The target is pyridoxal 4-dehydrogenase from Enterobacterales, and the binder is a nanobody.

Target sequence, possibly one domain of the protein: MSGLLAGKRIVVTGAARGLGRSFAAAVAQAGASVVMCDILAEELQDSAASLREQGAQVEAQVIDLASPQSITAAFSAIAKGGAIDGLVNNRRDGNRCRWQNHDGIRH

Starting nanobody, numbered sequentially along the chain: EVQLVESGGGLVQTGGSLRLSCTASGSISNLLGMGWYRQVPGTQYELVAGITSAGNIEYEDSVKGRFTISRDNAKNTLYLQMNSLKPEDTGMYYCAGLSVRSLETSWGQGTQVTVSS

The predicted pose of the binder on its target:
Amino acid sequence: MSGLLAGKRIVVTGAARGLGRSFAAAVAQAGASVVMCDILAEELQDSAASLREQGAQVEAQVIDLASPQSITAAFSAIAKGGAIDGLVNNRRDGNRCRWQNHDGIRH
Amino acid sequence: EVQLVESGGGLVQTGGSLRLSCTASGSISNLLGMGWYRQVPGTQYELVAGITSAGNIEYEDSVKGRFTISRDNAKNTLYLQMNSLKPEDTGMYYCAGLSVRSLETSWGQGTQVTVSS
């Protein structure tokens, strides 16, 4: 797994804690830079800082996935930081949090 | 894309045990991570337990010491051993997996766990 995602930039939702945080760590360990997303702003910053201390290339982006306006603003900010190569969505399917897995961002 | 099928749910009394299985349609060695979520009807989904390809394991605080996540790469199966079950563990349990190649999260259809008094 190490280096398999080298040079990739991956968005991970639900990344402040739990399985999403663990997936963010695994994606980073595979060589990616990670944009960690969550509504839990303080916990997200703490988790991102913890992963950075472990050598991960991560950034934090607060997003409210129930708000189309928040989604649009967050992804615009993310896109300004470079291309997005993939999305890991840690929310159970069938709700409002669906994104496409390619360079483009869909709302 | 990997397909996941959960099994092993059922009705059990408080203090009982169940073992959930999640069988994948492809090799779980190609997954960056897998996990179990649960939902009580009318509530949000919550993490129960997760395991990454590197072997890192995380549990929800309320299940620590009672639940054990494990995997068998040869059988392409993720397990959740659930001991000392409580009524508050009742819910629909879902398996999820993150593909290394597609970066898509796949979800199973769920298996019901009901813990009676």
């Amino acid at each position: 797994m190490s280096g398999l995602l080298a040079g990739k930039r991956i968005v991970v939702t639900g990344a402040a804690r739990g399985l999403g945080r663990s997936f963010a760590a695994a994606v980073a360990q595979a060589g990616a830079s990670v944009v960690m997303c969550d509504i839990l702003a303080e916990e997200l910053q703490d988790s991102a800082a913890s992963l950075r201390e472990q050598g991960a290339q991560v950034e934090a982006q607060v997003i409210d996935l129930a708000s189309p306006q928040s989604i649009t603003a967050a992804f615009s900010a993310i896109a300004k930081g470079g291309a997005i190569d993939g999305l890991v969505n840690n929310r159970r399917d069938g709700n409002r949090c669906r994104w496409q897995n390619h360079d483009g961002i869909r709302h | 894309e990997v397909q996941l099928v959960e099994s092993g749910g059922g009705l059990v009394q408080t203090g009982g045990s169940l073992r959930l299985s999640c069988t994948a349609s492809g090799s779980i060695s190609n997954l960056l991570g897998m996990g179990w979520y649960r939902q009580v009807p009318g509530t949000q989904y919550e993490l129960v337990a997760g395991i990454t390809s590197a072997g890192n394991i995380e549990y929800e605080d309320s299940v620590k010491g009672r639940f054990t996540i494990s995997r068998d790469n040869a059988k392409n199966t993720l397990y959740l051993q659930m001991n000392s079950l409580k009524p508050e563990d009742t819910g629909m349990y879902y398996c999820a997996g993150l593909s290394v190649r597609s970066l898509e999260t796949s979800w199973g259809q769920g298996t019901q766990v009901t813990v009676s008094s």

Every structure and every effect on binding described here is computed; nothing has been measured.

Problem 1. In CDR2 of the starting nanobody, E58 is replaced by the other acidic residue, which is one carbon shorter: E58D. Does the mutant bind better, worse or the same?

Solution. Predicted affinity stays about the same, so the starting design remains the running best. Binder E58 hydrogen-bonds to the backbone of target G18, packs against that glycine, and hydrogen-bonds to target S22. The shorter D58 gives these up and forms a salt bridge with target R21 instead. The likely reading is that one set of polar contacts roughly pays for the other, since both acids carry the negative charge that suits an arginine.

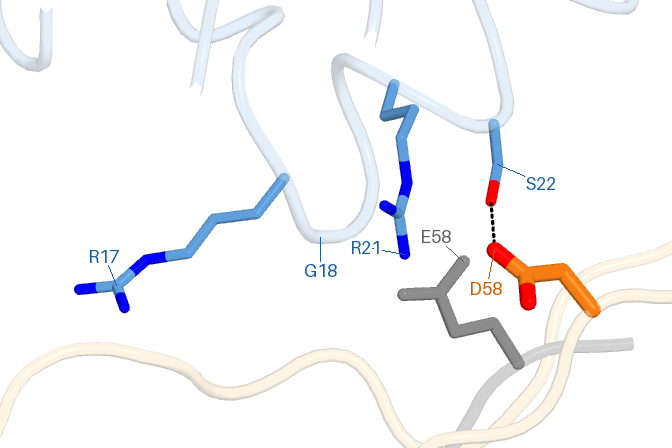
Close-up of E58D with target residues R17, G18, R21 and S22; the old side chain is gray, the new one orange and the target blue. Each close-up shows one of several predicted models, with close polar atoms joined by dashes; the text counts only contacts that most of the models share.

Problem 2. Two substitutions are made together: G35T in CDR1, which adds a small side chain where there was none, and T105I in CDR3, which trades a polar side chain for a larger, greasy one. What happens to binding?

Solution. The mutant is predicted to improve binding, and it becomes the running best. Binder G35 has only slight contact with target L19, whereas T35 packs against L19 and F23. T105 grazes target V88, N89 and N90; I105 packs firmly on L19, F23, V88 and N90. The modelled pose also shifts: binder T52 gains a hydrogen bond to target Q29 but leaves S22, N56 now packs on Q29, and W107 takes up contact with L19 as L47 loses it. Added nonpolar surface against L19, F23 and V88 probably helps, though the two substitutions cannot be credited separately.

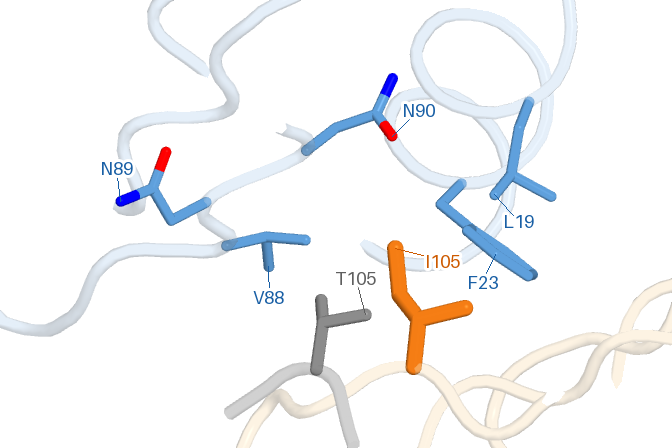
Close-up of T105I with target residues L19, F23, V88, N89 and N90.

Problem 3. The next mutant carries G33A in CDR1, adding a single methyl group, and N56H in CDR2, exchanging an amide for a bulkier aromatic ring. Is the pair tolerated?

Solution. Predicted affinity falls sharply, and the running best is unchanged. The contacts give little warning of this. Binder A33 packs on target F23, which G33 only brushes, and H56 stays against target Q29 just as N56 does. The one recorded loss is that T35 no longer packs on F23. That seems too small to account for so large a drop, and the pair does not show which substitution is to blame.

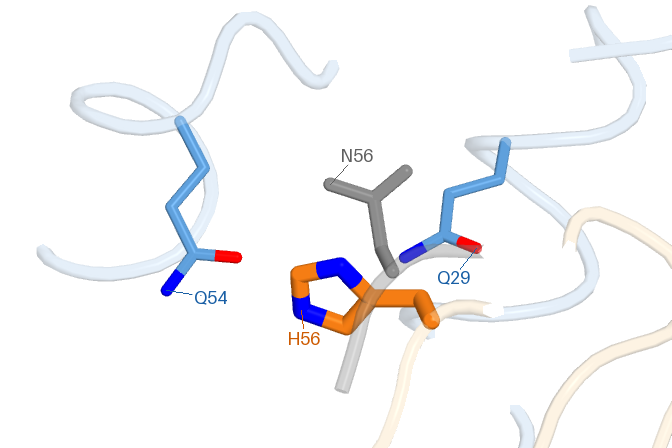
Close-up of N56H with target residues Q29 and Q54.

Problem 4. Three substitutions arrive at once: L31E in CDR1, S53D in CDR2 and G97H in CDR3. Two add negative charge, and the third puts a ring where there was no side chain. How does the mutant fare?

Solution. It is predicted to impair binding severely, so it is not carried forward. In the running best, binder S53 packs on target M1, L31 lies at the edge of the same methionine, and G97 lightly meets target F23. For the mutant, the model finds no placement it can trust, so no new contacts can be read. One plausible reason is that acidic side chains are poor company for the nonpolar M1, but G97H changes too and may matter as much.

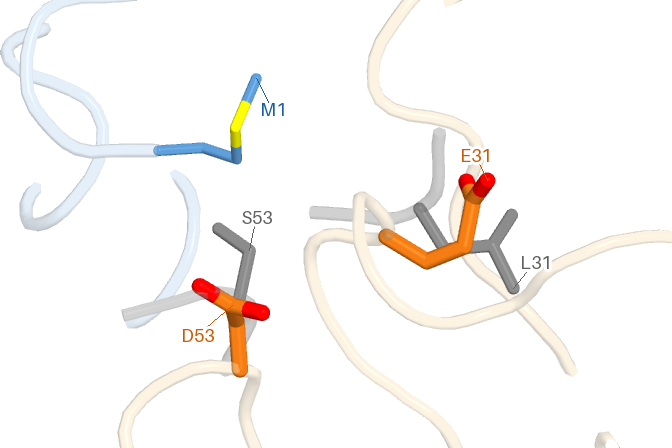
Close-up of S53D and L31E with target residue M1.

Problem 5. Both substitutions now fall in CDR1: L31F swaps one large hydrophobic residue for another, and T35G takes a side chain away. Better or worse?

Solution. Worse: predicted affinity falls, and the running best stands. Binder F31 makes no lasting contact with the target. T35 packs on target L19 and F23, while G35 keeps only a trace of contact with L19. Elsewhere, L47 regains L19 and E58 gains a hydrogen bond to S22, but N56 lets go of Q29 and I105 lets go of L19. Glycine has no side chain to pack with, which probably contributes, although L31F is not ruled out.

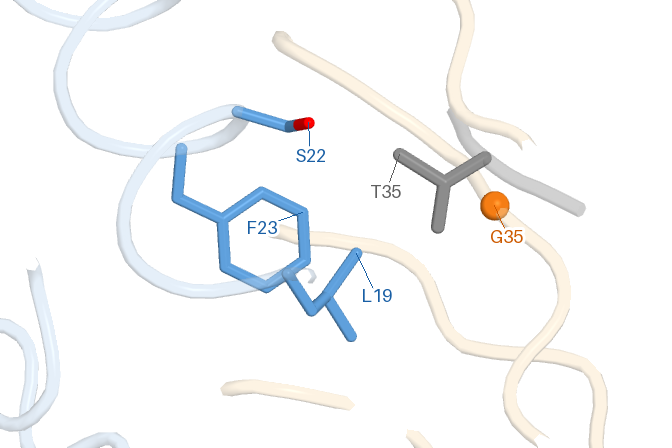
Close-up of T35G with target residues L19, S22 and F23.

Problem 6. L32M in CDR1 keeps a hydrophobic side chain but makes it more flexible; L103K in CDR3 replaces a hydrophobic one with a positive charge. What does the mutant do?

Solution. A large fall in predicted affinity follows, and the mutant is dropped. In the running best, binder L32 packs on target V27, and L103 packs among target I10, G86 and V88. No dependable pose emerges for the mutant. Placing a charged lysine in such nonpolar surroundings is a likely cause, but L32M travels with it.

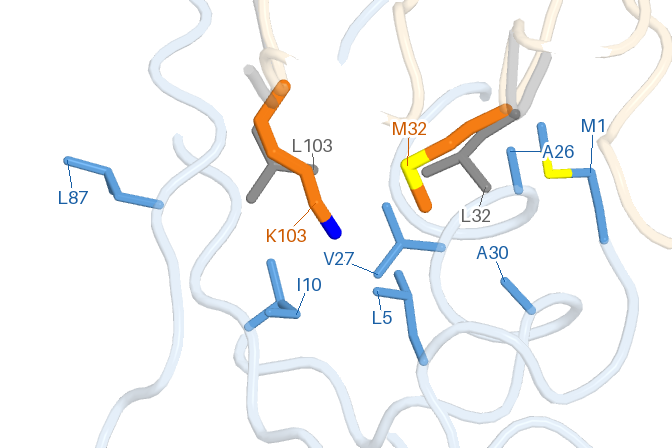
Close-up of L103K and L32M, with the variant laid onto the earlier design's pose, and target residues M1, L5, I10, A26, V27, A30 and L87.

Problem 7. A single substitution in CDR3, I105S, exchanges a branched hydrophobic side chain for a small polar one. How much does this one position matter?

Solution. A great deal: the mutant is predicted to impair binding badly, and the running best stays in place. Binder I105 packs on target L19, F23, V88 and N90, and with serine there the modelled complex loses any reliable pose. Because nothing else changes, the loss belongs to this substitution. Serine is probably too small and too polar to replace isoleucine beside F23 and V88.

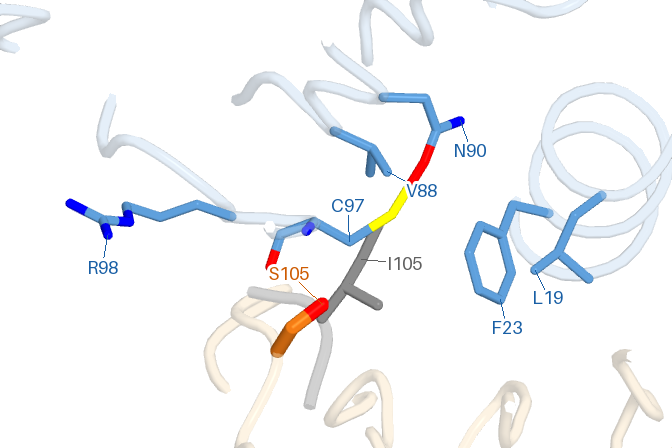
Close-up of I105S with target residues L19, F23, V88, N90, C97 and R98.

Problem 8. L32I in CDR1 and L103V in CDR3 both look conservative, since every side chain involved is hydrophobic. Do they pass?

Solution. They do not; predicted affinity drops by a large margin, and the running best holds. Binder L32 starts out against target V27 and L103 against I10, G86 and V88, but the mutant has no trustworthy pose to compare. Greasiness is kept, so size or shape may be what is missing: valine is smaller than leucine, and isoleucine branches differently. Which of the two does the harm is unknown.

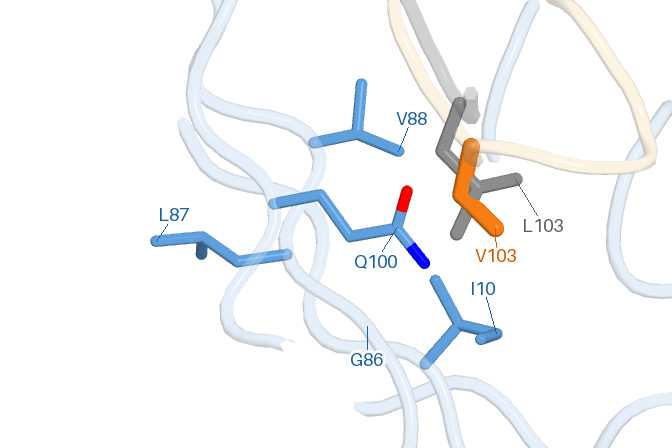
Close-up of L103V with target residues I10, G86, L87, V88 and Q100.

Problem 9. Three CDR3 positions change together: L98Y adds a polar-tipped aromatic ring, V100I adds a carbon, and L103S removes most of a hydrophobic side chain. What is the result?

Solution. The mutant is predicted to impair binding heavily and goes no further. In the running best, binder L98 packs on target F23 and V88, V100 on M1 and L4, and L103 on I10, G86 and V88. None of the replacements can be placed with confidence. Losing leucine's nonpolar bulk at 103 may well hurt, but three simultaneous changes leave the blame shared.

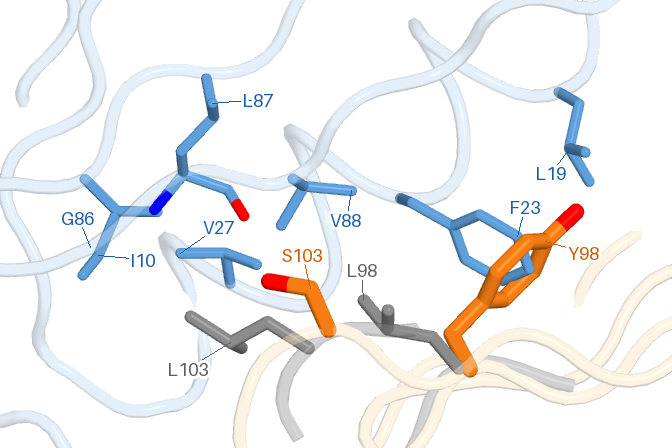
Close-up of L103S and L98Y, with the variant laid onto the earlier design's pose, and target residues I10, L19, F23, V27, G86, L87 and V88.

Problem 10. In CDR2, N56S stands alone, trading an amide for a smaller hydroxyl side chain. Gain or loss?

Solution. A gain: predicted affinity rises, and this mutant becomes the running best. Binder N56 packs on target Q29, while S56 hydrogen-bonds to it, and E58 nearby picks up a hydrogen bond to target S22. A small polar residue appears to suit the polar Q29, and here the improvement can be assigned to one substitution.

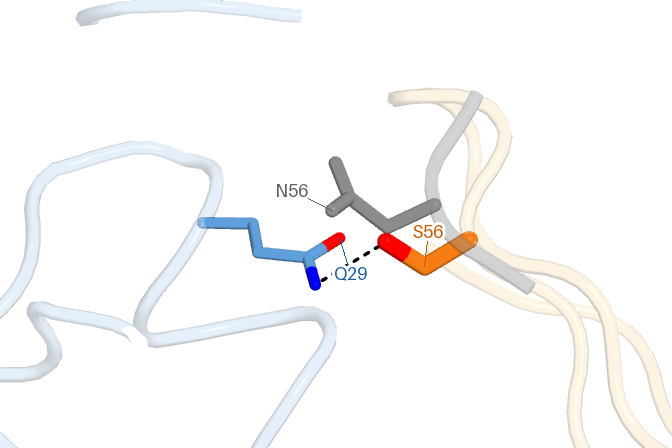
Close-up of N56S with target residue Q29.

Problem 11. S53N in CDR2 enlarges a polar side chain, and A96L in CDR3 enlarges a hydrophobic one. Does the extra reach help?

Solution. The mutant is predicted to impair binding, so the running best is kept. Yet the contacts appear to grow: binder N53 packs on target M1, where S53 has no steady partner; L96 packs on target L19, where A96 only skims F23; and L103 adds L87. Nothing in this list explains the decline, a reminder that more contact need not mean stronger predicted binding.

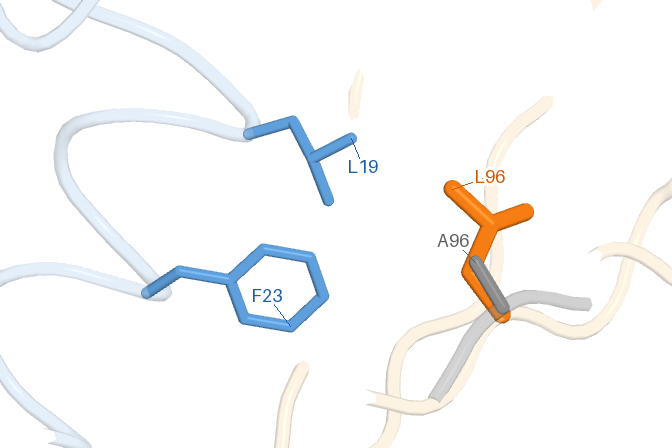
Close-up of A96L with target residues L19 and F23.

Problem 12. Two CDR3 side chains gain bulk: A96M and L103F. Can the interface take them?

Solution. Apparently not, as predicted affinity falls steeply and the running best does not change. Binder A96 lies lightly against target F23, and L103 packs on I10, G86 and V88; the mutant yields no pose worth trusting. Both new residues are nonpolar, so excess size is a reasonable suspect, though it could be at either position.

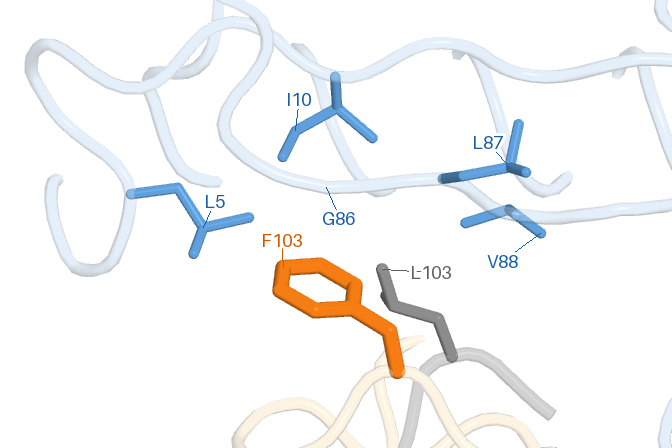
Close-up of L103F with target residues L5, I10, G86, L87 and V88.

Problem 13. L32M in CDR1 is paired with I105W in CDR3, which puts a large aromatic ring in place of isoleucine. What follows?

Solution. Binding is predicted to suffer a large loss, and the mutant is set aside. Binder M32 still packs on target V27 and adds A26. W105 keeps F23 and gains a hydrogen bond to the backbone of target N89, but gives up V88 and N90. The pose shifts: T52 reaches F23, while T35 loses F23, Y37 loses L19 and L47 loses G18. Tryptophan's size may force this rearrangement, with L32M as a possible accomplice.

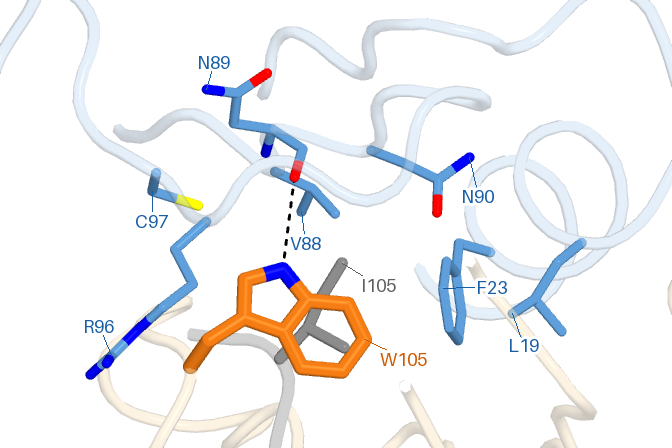
Close-up of I105W with target residues L19, F23, V88, N89, N90, R96 and C97.

Problem 14. Neighbouring CDR2 residues change: S53L turns a small polar side chain into a hydrophobic one, and A54P introduces a rigid proline. Which way does binding move?

Solution. Upward: the mutant is predicted to improve binding and becomes the running best. Binder L53 packs on target M1, where S53 has no steady contact. P54 mostly gives up the packing of A54 on target Q29, and W107 leaves R96. A leucine beside a methionine is a sound nonpolar match and probably helps, but A54P cannot be separated from it.

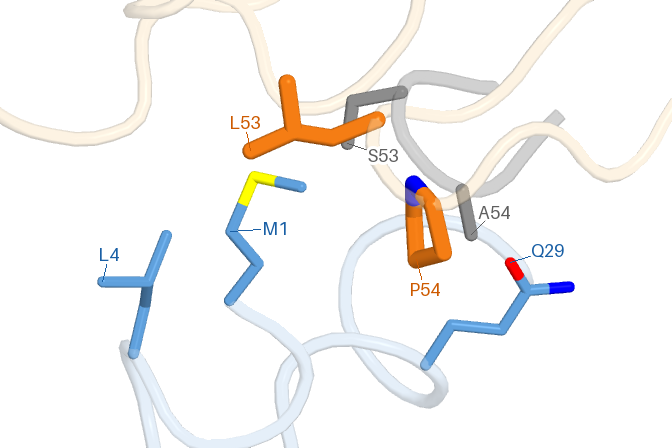
Close-up of A54P and S53L with target residues M1, L4 and Q29.

Problem 15. Three hydrophobic residues are exchanged for others: L31F in CDR1, I57L in CDR2 and V100A in CDR3, the last a reduction in size. What is the net effect?

Solution. Predicted affinity rises, and the mutant is the new running best. The contacts do not say why. Binder positions 31 and 57 have no steady contact with the target before or after, and A100 touches target L4 and L5 more weakly than V100 does. L47 meanwhile trades L19 for S22. The gain belongs to the trio, with no member singled out.

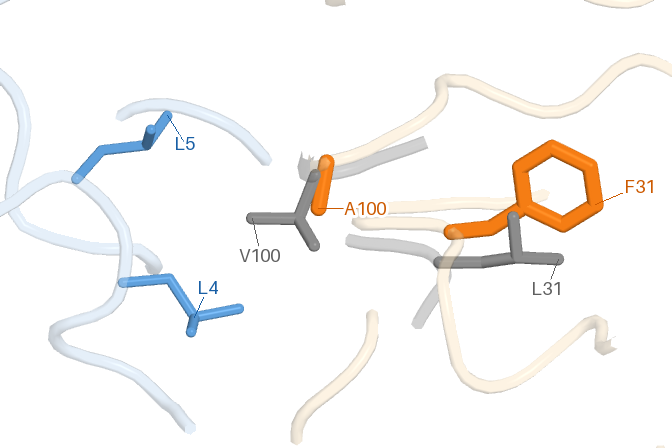
Close-up of V100A and L31F with target residues L4 and L5.

Problem 16. G33V in CDR1 adds a branched hydrophobic side chain, and E104D in CDR3 shortens an acid. Does the mutant move ahead?

Solution. It falls behind, with lower predicted affinity, and the running best survives. Binder V33 packs on target F23 and A26, which G33 only grazes, and position 104 has no steady contact either way. In exchange, T35 loses F23, L47 loses S22 and T52 loses A26. Bulk at 33 may crowd out these neighbours, though E104D is also present.

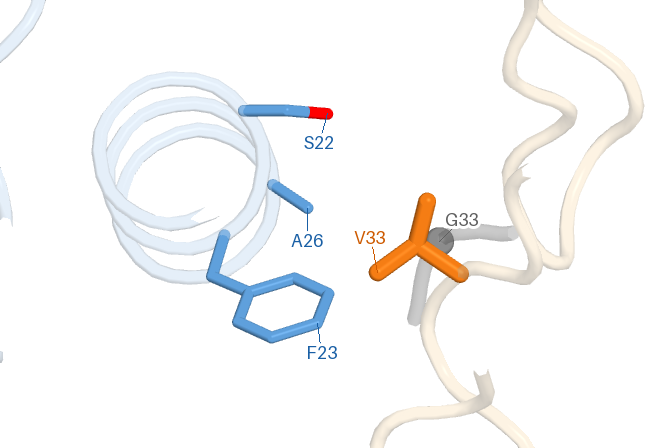
Close-up of G33V with target residues S22, F23 and A26.

The best design overall is the mutant from Problem 15, with a predicted affinity far above that of the starting nanobody.

Final nanobody: EVQLVESGGGLVQTGGSLRLSCTASGSISNFLGMTWYRQVPGTQYELVAGITLPGSLEYEDSVKGRFTISRDNAKNTLYLQMNSLKPEDTGMYYCAGLSARSLEISWGQGTQVTVSS

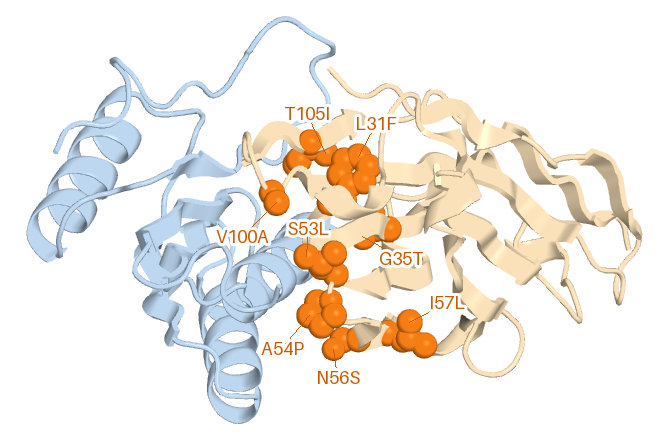
The whole final complex, with the target pale blue, the binder pale orange, and side chains that differ from the start shown as orange spheres.

What does this target want from a binder? The predictions favor a hydrophobic core supplied by CDR3. Position 105 needs a mid-sized nonpolar side chain against target F23 and V88: serine alone is ruinous, and tryptophan fails in company with L32M. Leucine at 103, facing I10, G86 and V88, is best left alone, since lysine, valine, serine and phenylalanine all appear in mutants that fall far, though never by themselves. L32, against V27, calls for similar caution, because its replacements also fail only in combination.

Around that core, smaller and more polar residues do the work. Serine at 56 suits target Q29, an acid at 58 suits R21 and S22, and threonine at 35 seems preferable to glycine beside F23. Leucine at 53 looks well matched to M1, whereas aspartate there belongs to a failed mutant. Glycine at 33 is probably worth keeping, as both alanine and valine coincide with T35 losing F23 and with weaker predicted binding. What to avoid, then, is charge or lost bulk in the hydrophobic core, and added bulk where the fit already looks close.